# Editing an antibody Fv against naphthalene 1,2-dioxygenase

The target comes from naphthalene 1,2-dioxygenase, the bacterial enzyme system that begins naphthalene breakdown.

Target sequence: MSQPTAQKPKRWQYLIDVASLEPNDATPVELGNRVMAVYDTNEGIFVSDARCTHAGANLCDGYFDGKYIECPLHQGLFDATTGKAVAAPVTRNLRLYENRTVDGKLQILV

Starting Fv: VH: QVQLQESGPGLVKPSETLSLTCAVSGHTINDLIWYGWIRQPPGRGLEWIGSITGNGVLRTNPSLKSRATISVDTSKNQFSLKLNSVTAADTAVYYCARTGEYTVTFAYWGQGTLVTVSS VL: DIQLTQSPSFLSASVGDRVTIICRASQGIDNRLAWYQQKPGKAPKLLIYAASSLQSGVPSRFSGSGSGTEFTLTISSLQPEDFATYYCQQSRTLPYTFGQGTKVEIK

In silico complex, binder last:
């Protein structure tokens, strides 16, 4: 009996049509039991989990200025274009998912 | 103990630049903590000018954004305000301040410095 | 910009009185309201953050309540050292804004 946890090959997963995104806004997208945050920025589209790394709040409920997303619970701040935590109380970065747009459809690699 | 101390000229001529520095002591300027400038015209209420983190993330009151520059110098453990093109309406006590670790609310304040804009 | 309007603008009370100051916001600000005390010639001092959380070192006679658009600062038993002007401040929406202040005079 073995084991091991083998990683599945990664696949491009459809999230949302790009036409549905509001400029300079964060849009929640459900993916199974997870919620993804899709950020429209002047530097392009970026995607993280919507769950804040501090206390688990949905980041899409927070203030977004087109670059920095503020957690709604304690107002910690992340750079949406890099995932970096940039203002307390958040200290752990967000994971950004590799993404692409094909025929107007935003996809992430998972 | 967190201590903040404003310094700079107390008198500035109209159309010139108001320049203030806040010396931080009791700790090293933290990359993730907000340091801010707030002003209060004599006998009046408070106005938030802007805030900066030690890593340089900046928020500025839109009413002042075209004239105000806030910067941080980690090598000197200081942060600064420059306000261009001043008028008499910029006469105020200027405070530097720092937030607590878990809020965007200003928990630590300097003593304030009066800047008068007059010919 | 979110306007904060304090009521009353000034009041006079006796030592031992219960004092209530109201701050009303022009839009919802959740619990992102702070209260400051300012004595003449001094910097503001933070009393309450997040609407109801007492700042370290602040006497327990101070309390805050409210959410959304209406908030209250209460001093349960006014002391002579509580003569000051009180300001509310919202931090929900940029720019951060302050109320016009409430001056409390001790009879």
């Amino acid at each position: 009996m073995s084991q091991p946890t083998a990683q599945k090959p990664k696949r491009w997963q459809y999230l949302i049509d790009v036409a549905s995104l509001e400029p300079n806004d964060a849009t929640p997208v459900e993916l199974g039991n997870r919620v993804m945050a899709v950020y429209d920025t002047n530097e392009g589209i970026f995607v993280s989990d919507a769950r804040c790394t501090h206390a688990g709040a949905n980041l899409c409920d927070g203030y977004f200025d087109g670059k920095y997303i503020e957690c709604p619970l304690h107002q910690g701040l992340f750079d949406a274009t890099t995932g970096k935590a940039v203002a307390a109380p958040v200290t752990r970065n967000l994971r950004l998912y590799e993404n692409r747009t094909v025929d107007g459809k935003l996809q992430i690699l998972v | 103990q967190v201590q903040l101390q404003e310094s700079g000229p107390g008198l500035v001529k109209p159309s010139e630049t108001l320049s203030l520095t806040c010396a931080v002591s009791g700790h090293t300027i933290n990359d993730l903590i907000w340091y801010g400038w707030i002003r209060q015209p004599p006998g009046r209420g408070l106005e938030w000018i802007g805030s900066i983190t030690g890593n340089g993330v900046l928020r500025t009151n839109p009413s002042l954004k075209s004239r105000a520059t806030i910067s941080v110098d980690t090598s000197k453990n200081q942060f600064s305000l420059k306000l261009n093109s001043v008028t008499a309406a910029d006469t105020a006590v200027y405070y530097c301040a720092r937030t607590g670790e878990y809020t965007v609310t200003f928990a630590y304040w300097g003593q304030g410095t009066l800047v008068t804009v007059s010919s | 910009d979110i306007q904060l309007t304090q009521s009353p603008s000034f009041l006079s009370a006796s030592v031992g009185d219960r004092v209530t100051i109201i701050c009303r916001a022009s839009q919802g600000i959740d619990n992102r309201l702070a209260w400051y005390q300012q004595k003449p010639g001094k910097a503001p001092k933070l009393l309450i953050y997040a609407a109801s959380s007492l700042q370290s070192g602040v006497p327990s006679r101070f309390s805050g309540s409210g959410s959304g658009t209406e908030f209250t600062l209460t001093i349960s038993s006014l002391q002579p050292e509580d003569f000051a002007t009180y300001y509310c401040q919202q931090s929900r929406t940029l720019p951060y804004t302050f109320g016009q202040g409430t001056k409390v005079e001790i009879k």

The site spans strands and loops between target Tyr63 and Thr91, with a nonpolar stretch, Val86 to Pro89, and a polar side around Glu70 and Gln75. Numbering is sequential along each chain, not by an antibody scheme. All structures and binding outcomes here are computed, not measured.

## Trial 1: heavy-chain Thr53→Trp + Val104→Asn

The starting design is our first incumbent. Its heavy-chain Thr53 grazes target Val86 and Ala87, while Val104 in CDR-H3 rests against target Gln75. The variant is predicted to associate far less readily. No reliable pose emerges; tryptophan may be too bulky here, or asparagine may spoil the packing.

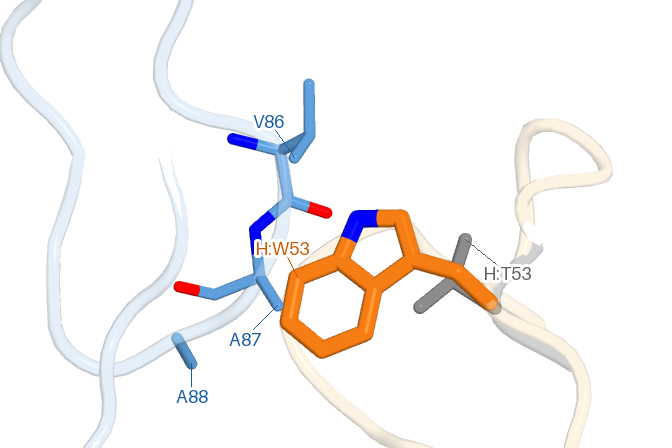
Heavy-chain Thr53→Trp overlaid on the incumbent's pose, with the old side chain gray, the new orange, and target Val86, Ala87 and Ala88 blue. Here and below, any dashes link polar atoms that lie close in one sampled model; the text follows the consensus of the predictions, so the two can differ.

## Trial 2: heavy-chain Thr53→Ser + Val104→Pro

Now the threonine beside target Val86 shrinks, and proline replaces the valine against target Gln75. Were the binder to take on both, the predicted result would be a large loss of binding. The complex is uncertain, though proline could distort CDR-H3.

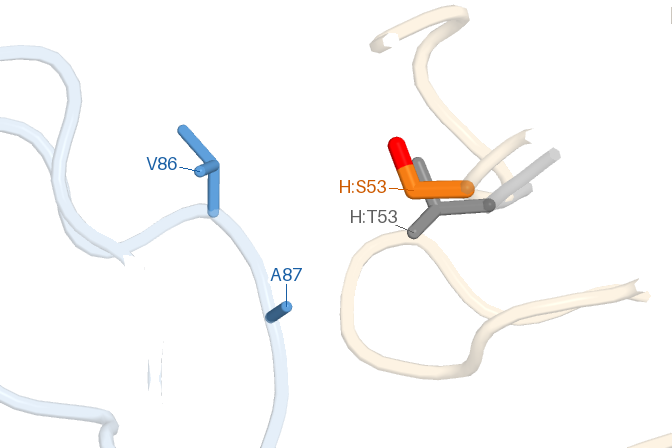
Heavy-chain Thr53→Ser beside target Val86 and Ala87.

## Trial 3: heavy-chain Leu32→Asp + Trp34→Ile

Heavy-chain Leu32 lies along target Val86, Ala87 and Ala88, sharing a backbone hydrogen bond with the last. Nearby in CDR-H1, Trp34 covers target Leu77 and Ala87. The pair is expected to weaken binding severely. With no dependable pose, I can only infer that this greasy patch resists a charge, a smaller cover, or both.

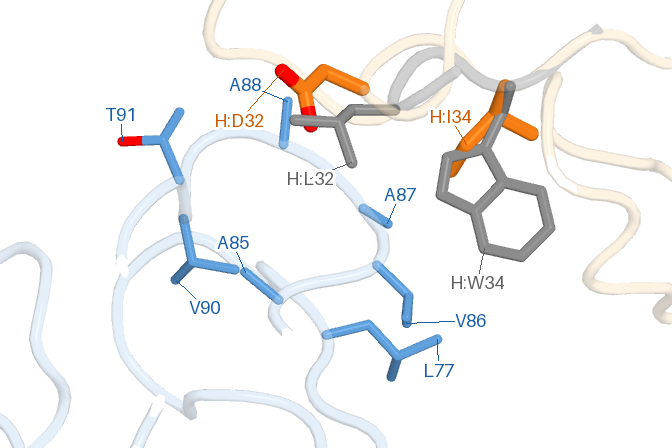
Heavy-chain Leu32→Asp + Trp34→Ile overlaid on the incumbent's pose, near target Leu77 and Val86 to Ala88.

## Trial 4: heavy-chain Leu32→Asp + Thr53→Val

Both original residues face target Val86 and Ala87, the threonine only glancingly. Honestly, the modelled mutant looks like a long step backward. It cannot be placed convincingly even with heavy-chain Trp34 intact, which casts suspicion on the aspartate without isolating it.

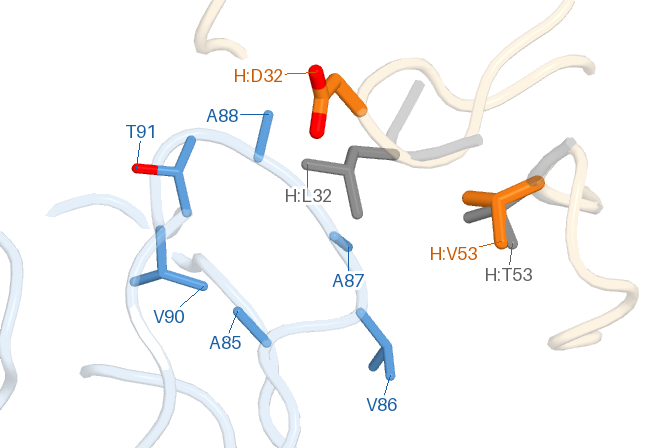
Heavy-chain Leu32→Asp + Thr53→Val overlaid on the incumbent's pose, along target Ala85 to Ala88.

## Trial 5: heavy-chain Arg59→Trp + light-chain Arg92→Glu

Heavy-chain Arg59 forms a salt bridge with target Glu70, and light-chain Arg92 brushes target Gln75. According to the structural model, these edits greatly decrease binding. The new contacts are unclear, but removing two positive charges and adding a negative one probably suits this acidic region poorly.

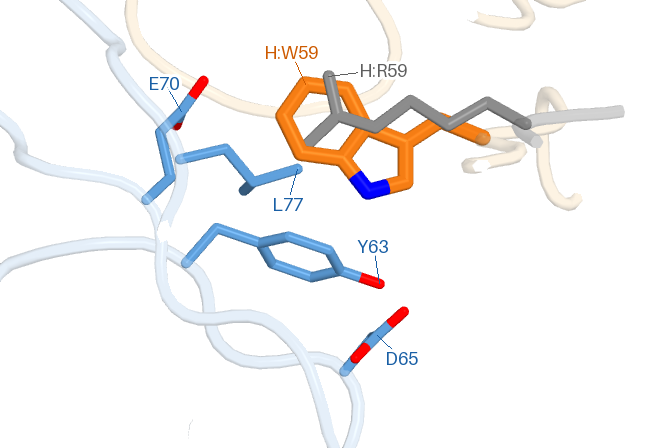
Heavy-chain Arg59→Trp with target Tyr63, Asp65, Glu70 and Leu77.

## Trial 6: heavy-chain Tyr102→Leu + Val104→Glu

In CDR-H3, Tyr102 leans on target Pro89 and Val104 on target Gln75. The model says these replacements sharply weaken the interface. It offers no trustworthy arrangement, so repulsion between the new glutamate and target Glu70 is only a guess.

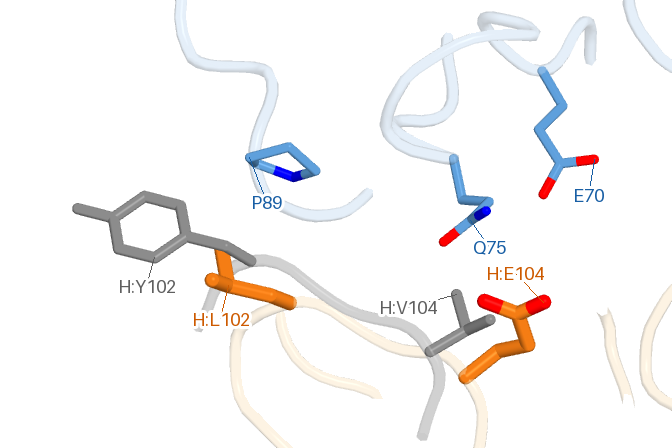
Heavy-chain Tyr102→Leu + Val104→Glu with target Glu70, Gln75 and Pro89.

## Trial 7: light-chain Pro95→Ile + Tyr96→Phe

Neither original CDR-L3 residue touches the target consistently. The variant is predicted to associate much less readily than the incumbent. Its placement is uncertain, and direct contacts do not explain the loss.

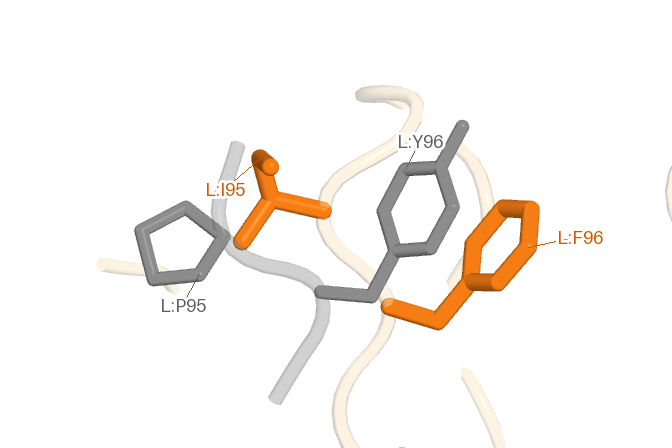
Light-chain Pro95→Ile + Tyr96→Phe, with no target residue close enough to draw.

## Trial 8: heavy-chain Trp34→Val + light-chain Arg32→Gln

Heavy-chain Trp34 sits on target Leu77 and Ala87. Light-chain Arg32 hydrogen-bonds to the backbone of target Pro72 and Leu73 and lies against Gln75. With both replaced, predicted binding would fall steeply. No clear pose results; plausibly the shorter side chains cannot reach their partners.

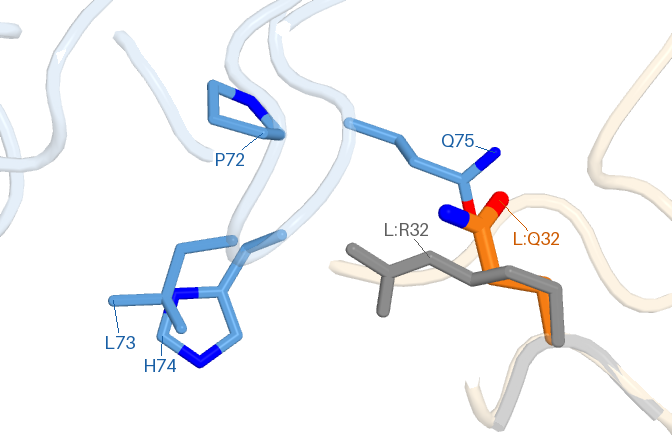
Light-chain Arg32→Gln overlaid on the incumbent's pose, beside target Pro72 to Gln75.

## Trial 9: heavy-chain Thr53→Ser + Tyr102→Gln

The threonine skims target Val86 and Ala87, and the tyrosine meets target Pro89. These edits are expected to weaken binding greatly. There is no reliable complex to inspect, though the serine, shared with trial 2, becomes a suspect.

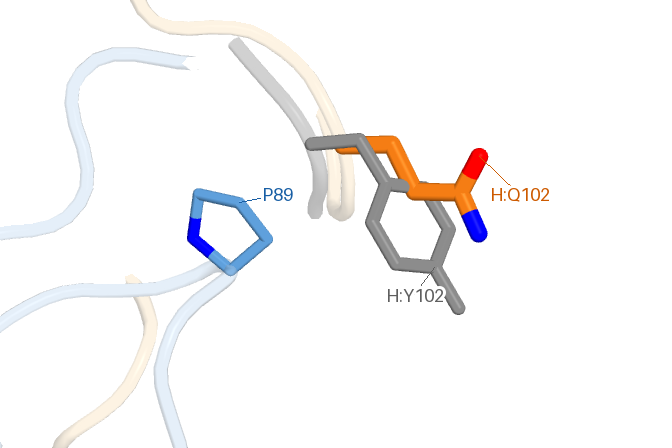
Heavy-chain Tyr102→Gln overlaid on the incumbent's pose, near target Pro89.

## Trial 10: heavy-chain Leu32→Asp + Asn55→Ser

The leucine lines target Val86 to Ala88, while the CDR-H2 asparagine hydrogen-bonds to the backbone of target Val86. Frankly, the prediction looks like a major setback. The pose is again unresolved, consistent with a cost for burying aspartate, although serine may also miss the hydrogen bond.

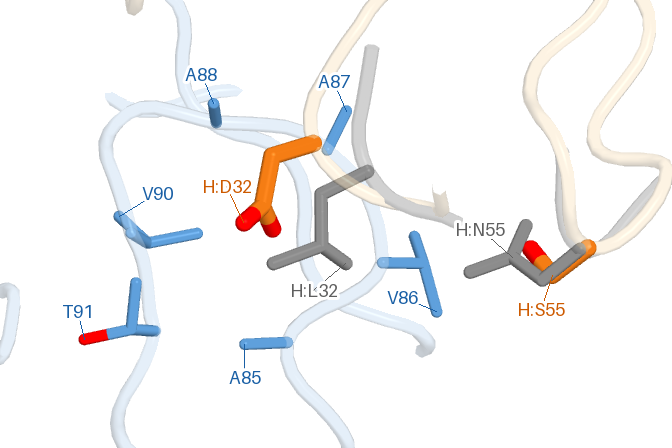
Heavy-chain Leu32→Asp + Asn55→Ser overlaid on the incumbent's pose, along target Ala85 to Ala88.

## Trial 11: heavy-chain Gly100→Thr + Tyr102→Glu

In the still unchanged incumbent, heavy-chain Gly100 has no persistent target contact, and Tyr102 rests on target Pro89. According to the model, the pair increases binding, and both edits carry forward. Neither new residue touches the target steadily, so their contacts do not explain the gain. Threonine might stiffen CDR-H3, and the tyrosine ring appears dispensable here.

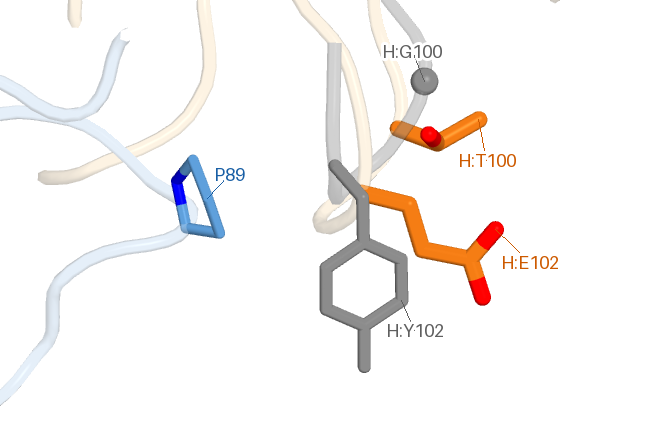
Heavy-chain Gly100→Thr + Tyr102→Glu with target Pro89.

## Trial 12: heavy-chain Asp31→Trp + light-chain Arg32→Leu

Heavy-chain Asp31 just reaches target Val86. In the new incumbent, light-chain Arg32 hydrogen-bonds to target Gln75 as well as the Pro72 and Leu73 backbone. The model says these edits weaken the interface.

Tryptophan still only grazes target Val86. The new leucine keeps the packing against target Gln75 but none of the hydrogen bonds, which is the likeliest cost. Heavy-chain Leu32 also loses a contact with target Thr91.

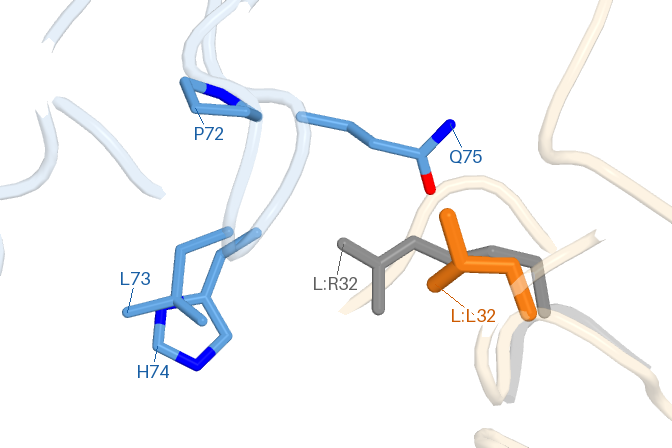
Light-chain Arg32→Leu beside target Pro72 to Gln75.

## Trial 13: heavy-chain Asn55→Phe + Arg59→Lys

The asparagine bonds to the backbone of target Val86, and the arginine pairs with target Glu70. This variant is predicted to associate less readily than the incumbent.

Phenylalanine settles against target Lys84 and Val86, lysine preserves the salt bridge, and light-chain Arg32 loses its bond to target Gln75. The added packing apparently does not repay the lost hydrogen bonds, though lysine may share the blame.

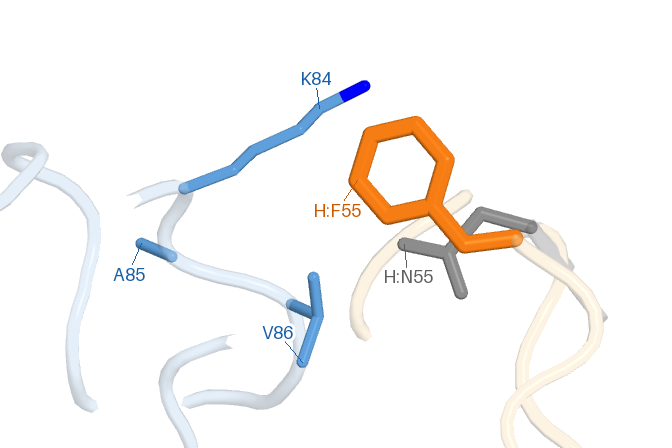
Heavy-chain Asn55→Phe with target Lys84, Ala85 and Val86.

## Trial 14: heavy-chain Thr53→Val + light-chain Arg32→Glu

The threonine brushes target Val86 and Ala87; the arginine holds target Pro72, Leu73 and Gln75. Were the binder to adopt both edits, the computed result would be a large loss of binding. No convincing pose remains. Glutamate cannot donate arginine's hydrogen bonds and would probably be repelled by the target's backbone carbonyls.

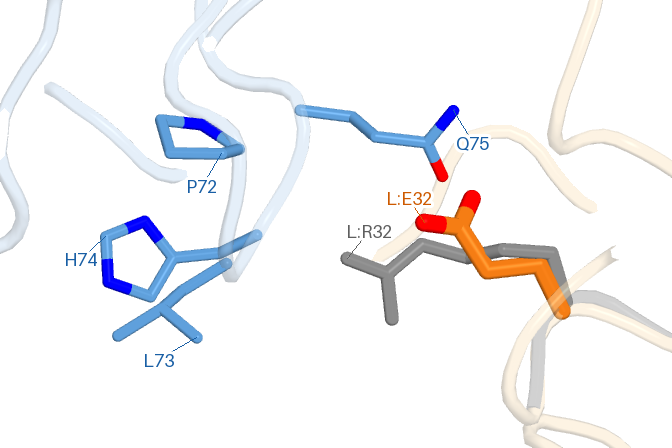
Light-chain Arg32→Glu overlaid on the incumbent's pose, beside target Pro72 to Gln75.

## Trial 15: heavy-chain Ile33→Leu + light-chain Pro95→Ile

Heavy-chain Ile33 lightly touches target Ala88, while light-chain Pro95 makes no lasting contact. The pair is expected to improve binding greatly, and this variant becomes the incumbent.

Contacts at the edited positions stay the same, but others shift. Heavy-chain Arg59 switches from target Glu70 to Asp65. In the light chain, Ser91 gains a hydrogen bond to target Gln75 as Arg32 loses one, and Thr93 comes against target Tyr63. I suspect the loops reseat, though neither edit can take sole credit. The same isoleucine fared badly in trial 7, so its partner edit or background probably matters.

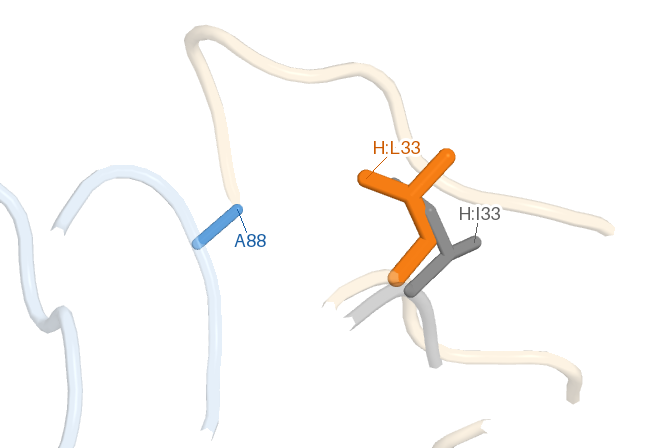
Heavy-chain Ile33→Leu near target Ala88.

## Trial 16: light-chain Ser91→Val + Leu94→Ala

The serine bonds to target Gln75 through both backbone and side chain, and the leucine nestles against target Gln75 and Leu77. Honestly, the modelled mutant looks like a big step backward.

Valine keeps only the backbone bond, and alanine touches target Tyr63 instead. Light-chain Thr93 leaves that tyrosine, while heavy-chain Arg59 returns from target Asp65 to Glu70. Losing the hydroxyl and the leucine's bulk seems to undo the previous rearrangement.

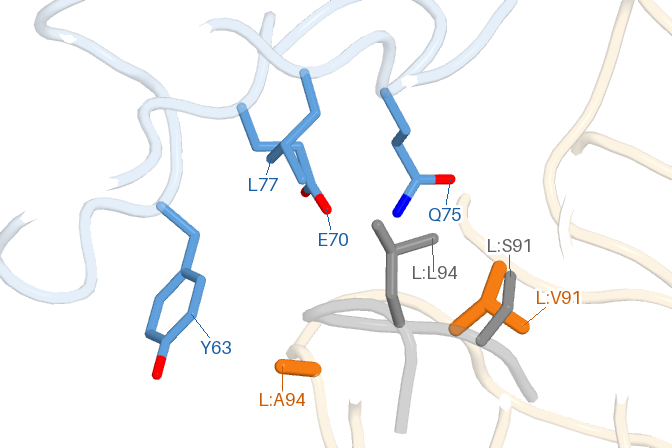
Light-chain Ser91→Val + Leu94→Ala with target Tyr63, Glu70, Gln75 and Leu77.

## Trial 17: heavy-chain Leu33→Ile + Thr53→Ser

Both residues make marginal contacts, the leucine with target Ala88 and the threonine with target Val86 and Ala87. According to the structural model, the edits sharply decrease binding. The restored isoleucine has no consistent contact, and serine skims only target Val86. Such small changes hardly explain the drop; both positions may help shape their loops.

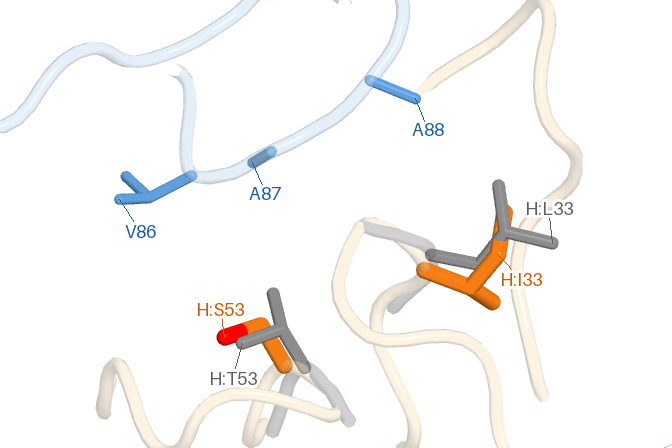
Heavy-chain Leu33→Ile + Thr53→Ser beside target Val86, Ala87 and Ala88.

## What this target wants

The best design comes from trial 15, carrying heavy-chain Ile33→Leu + Gly100→Thr + Tyr102→Glu and light-chain Pro95→Ile. It is predicted to bind far better than the start, with a confidently modelled interface.

Final Fv: VH: QVQLQESGPGLVKPSETLSLTCAVSGHTINDLLWYGWIRQPPGRGLEWIGSITGNGVLRTNPSLKSRATISVDTSKNQFSLKLNSVTAADTAVYYCARTTEETVTFAYWGQGTLVTVSS VL: DIQLTQSPSFLSASVGDRVTIICRASQGIDNRLAWYQQKPGKAPKLLIYAASSLQSGVPSRFSGSGSGTEFTLTISSLQPEDFATYYCQQSRTLIYTFGQGTKVEIK

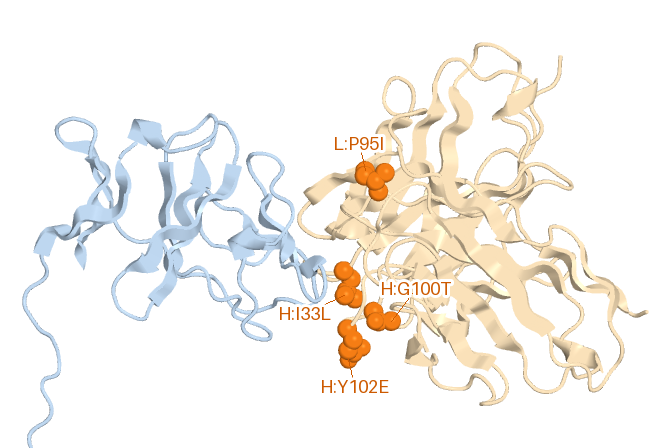
The final complex, with the target pale blue, the binder pale orange, and side chains that differ from the start as orange spheres.

The predictions favor nonpolar cover for the target's Tyr68, Leu77 and Val86 to Ala88, supplied by heavy-chain Leu32, Trp34 and Val57. They favor hydrogen bonds to the target backbone, from heavy-chain Leu32 and Asn55 and light-chain Arg32, and a positive charge, heavy-chain Arg59, facing target Asp65 and Glu70. Target Gln75 is best surrounded, with hydrogen bonds from light-chain Ser91 and packing from light-chain Leu94 and heavy-chain Val104. Nearby, light-chain Thr93 meets target Tyr63.

They disfavor variants that put an acid at position 32 of either chain, shrink heavy-chain Trp34, or replace heavy-chain Thr53 or Val104, though paired edits leave individual blame uncertain. The predicted gains come from keeping the main contacts and varying the loop residues beside them.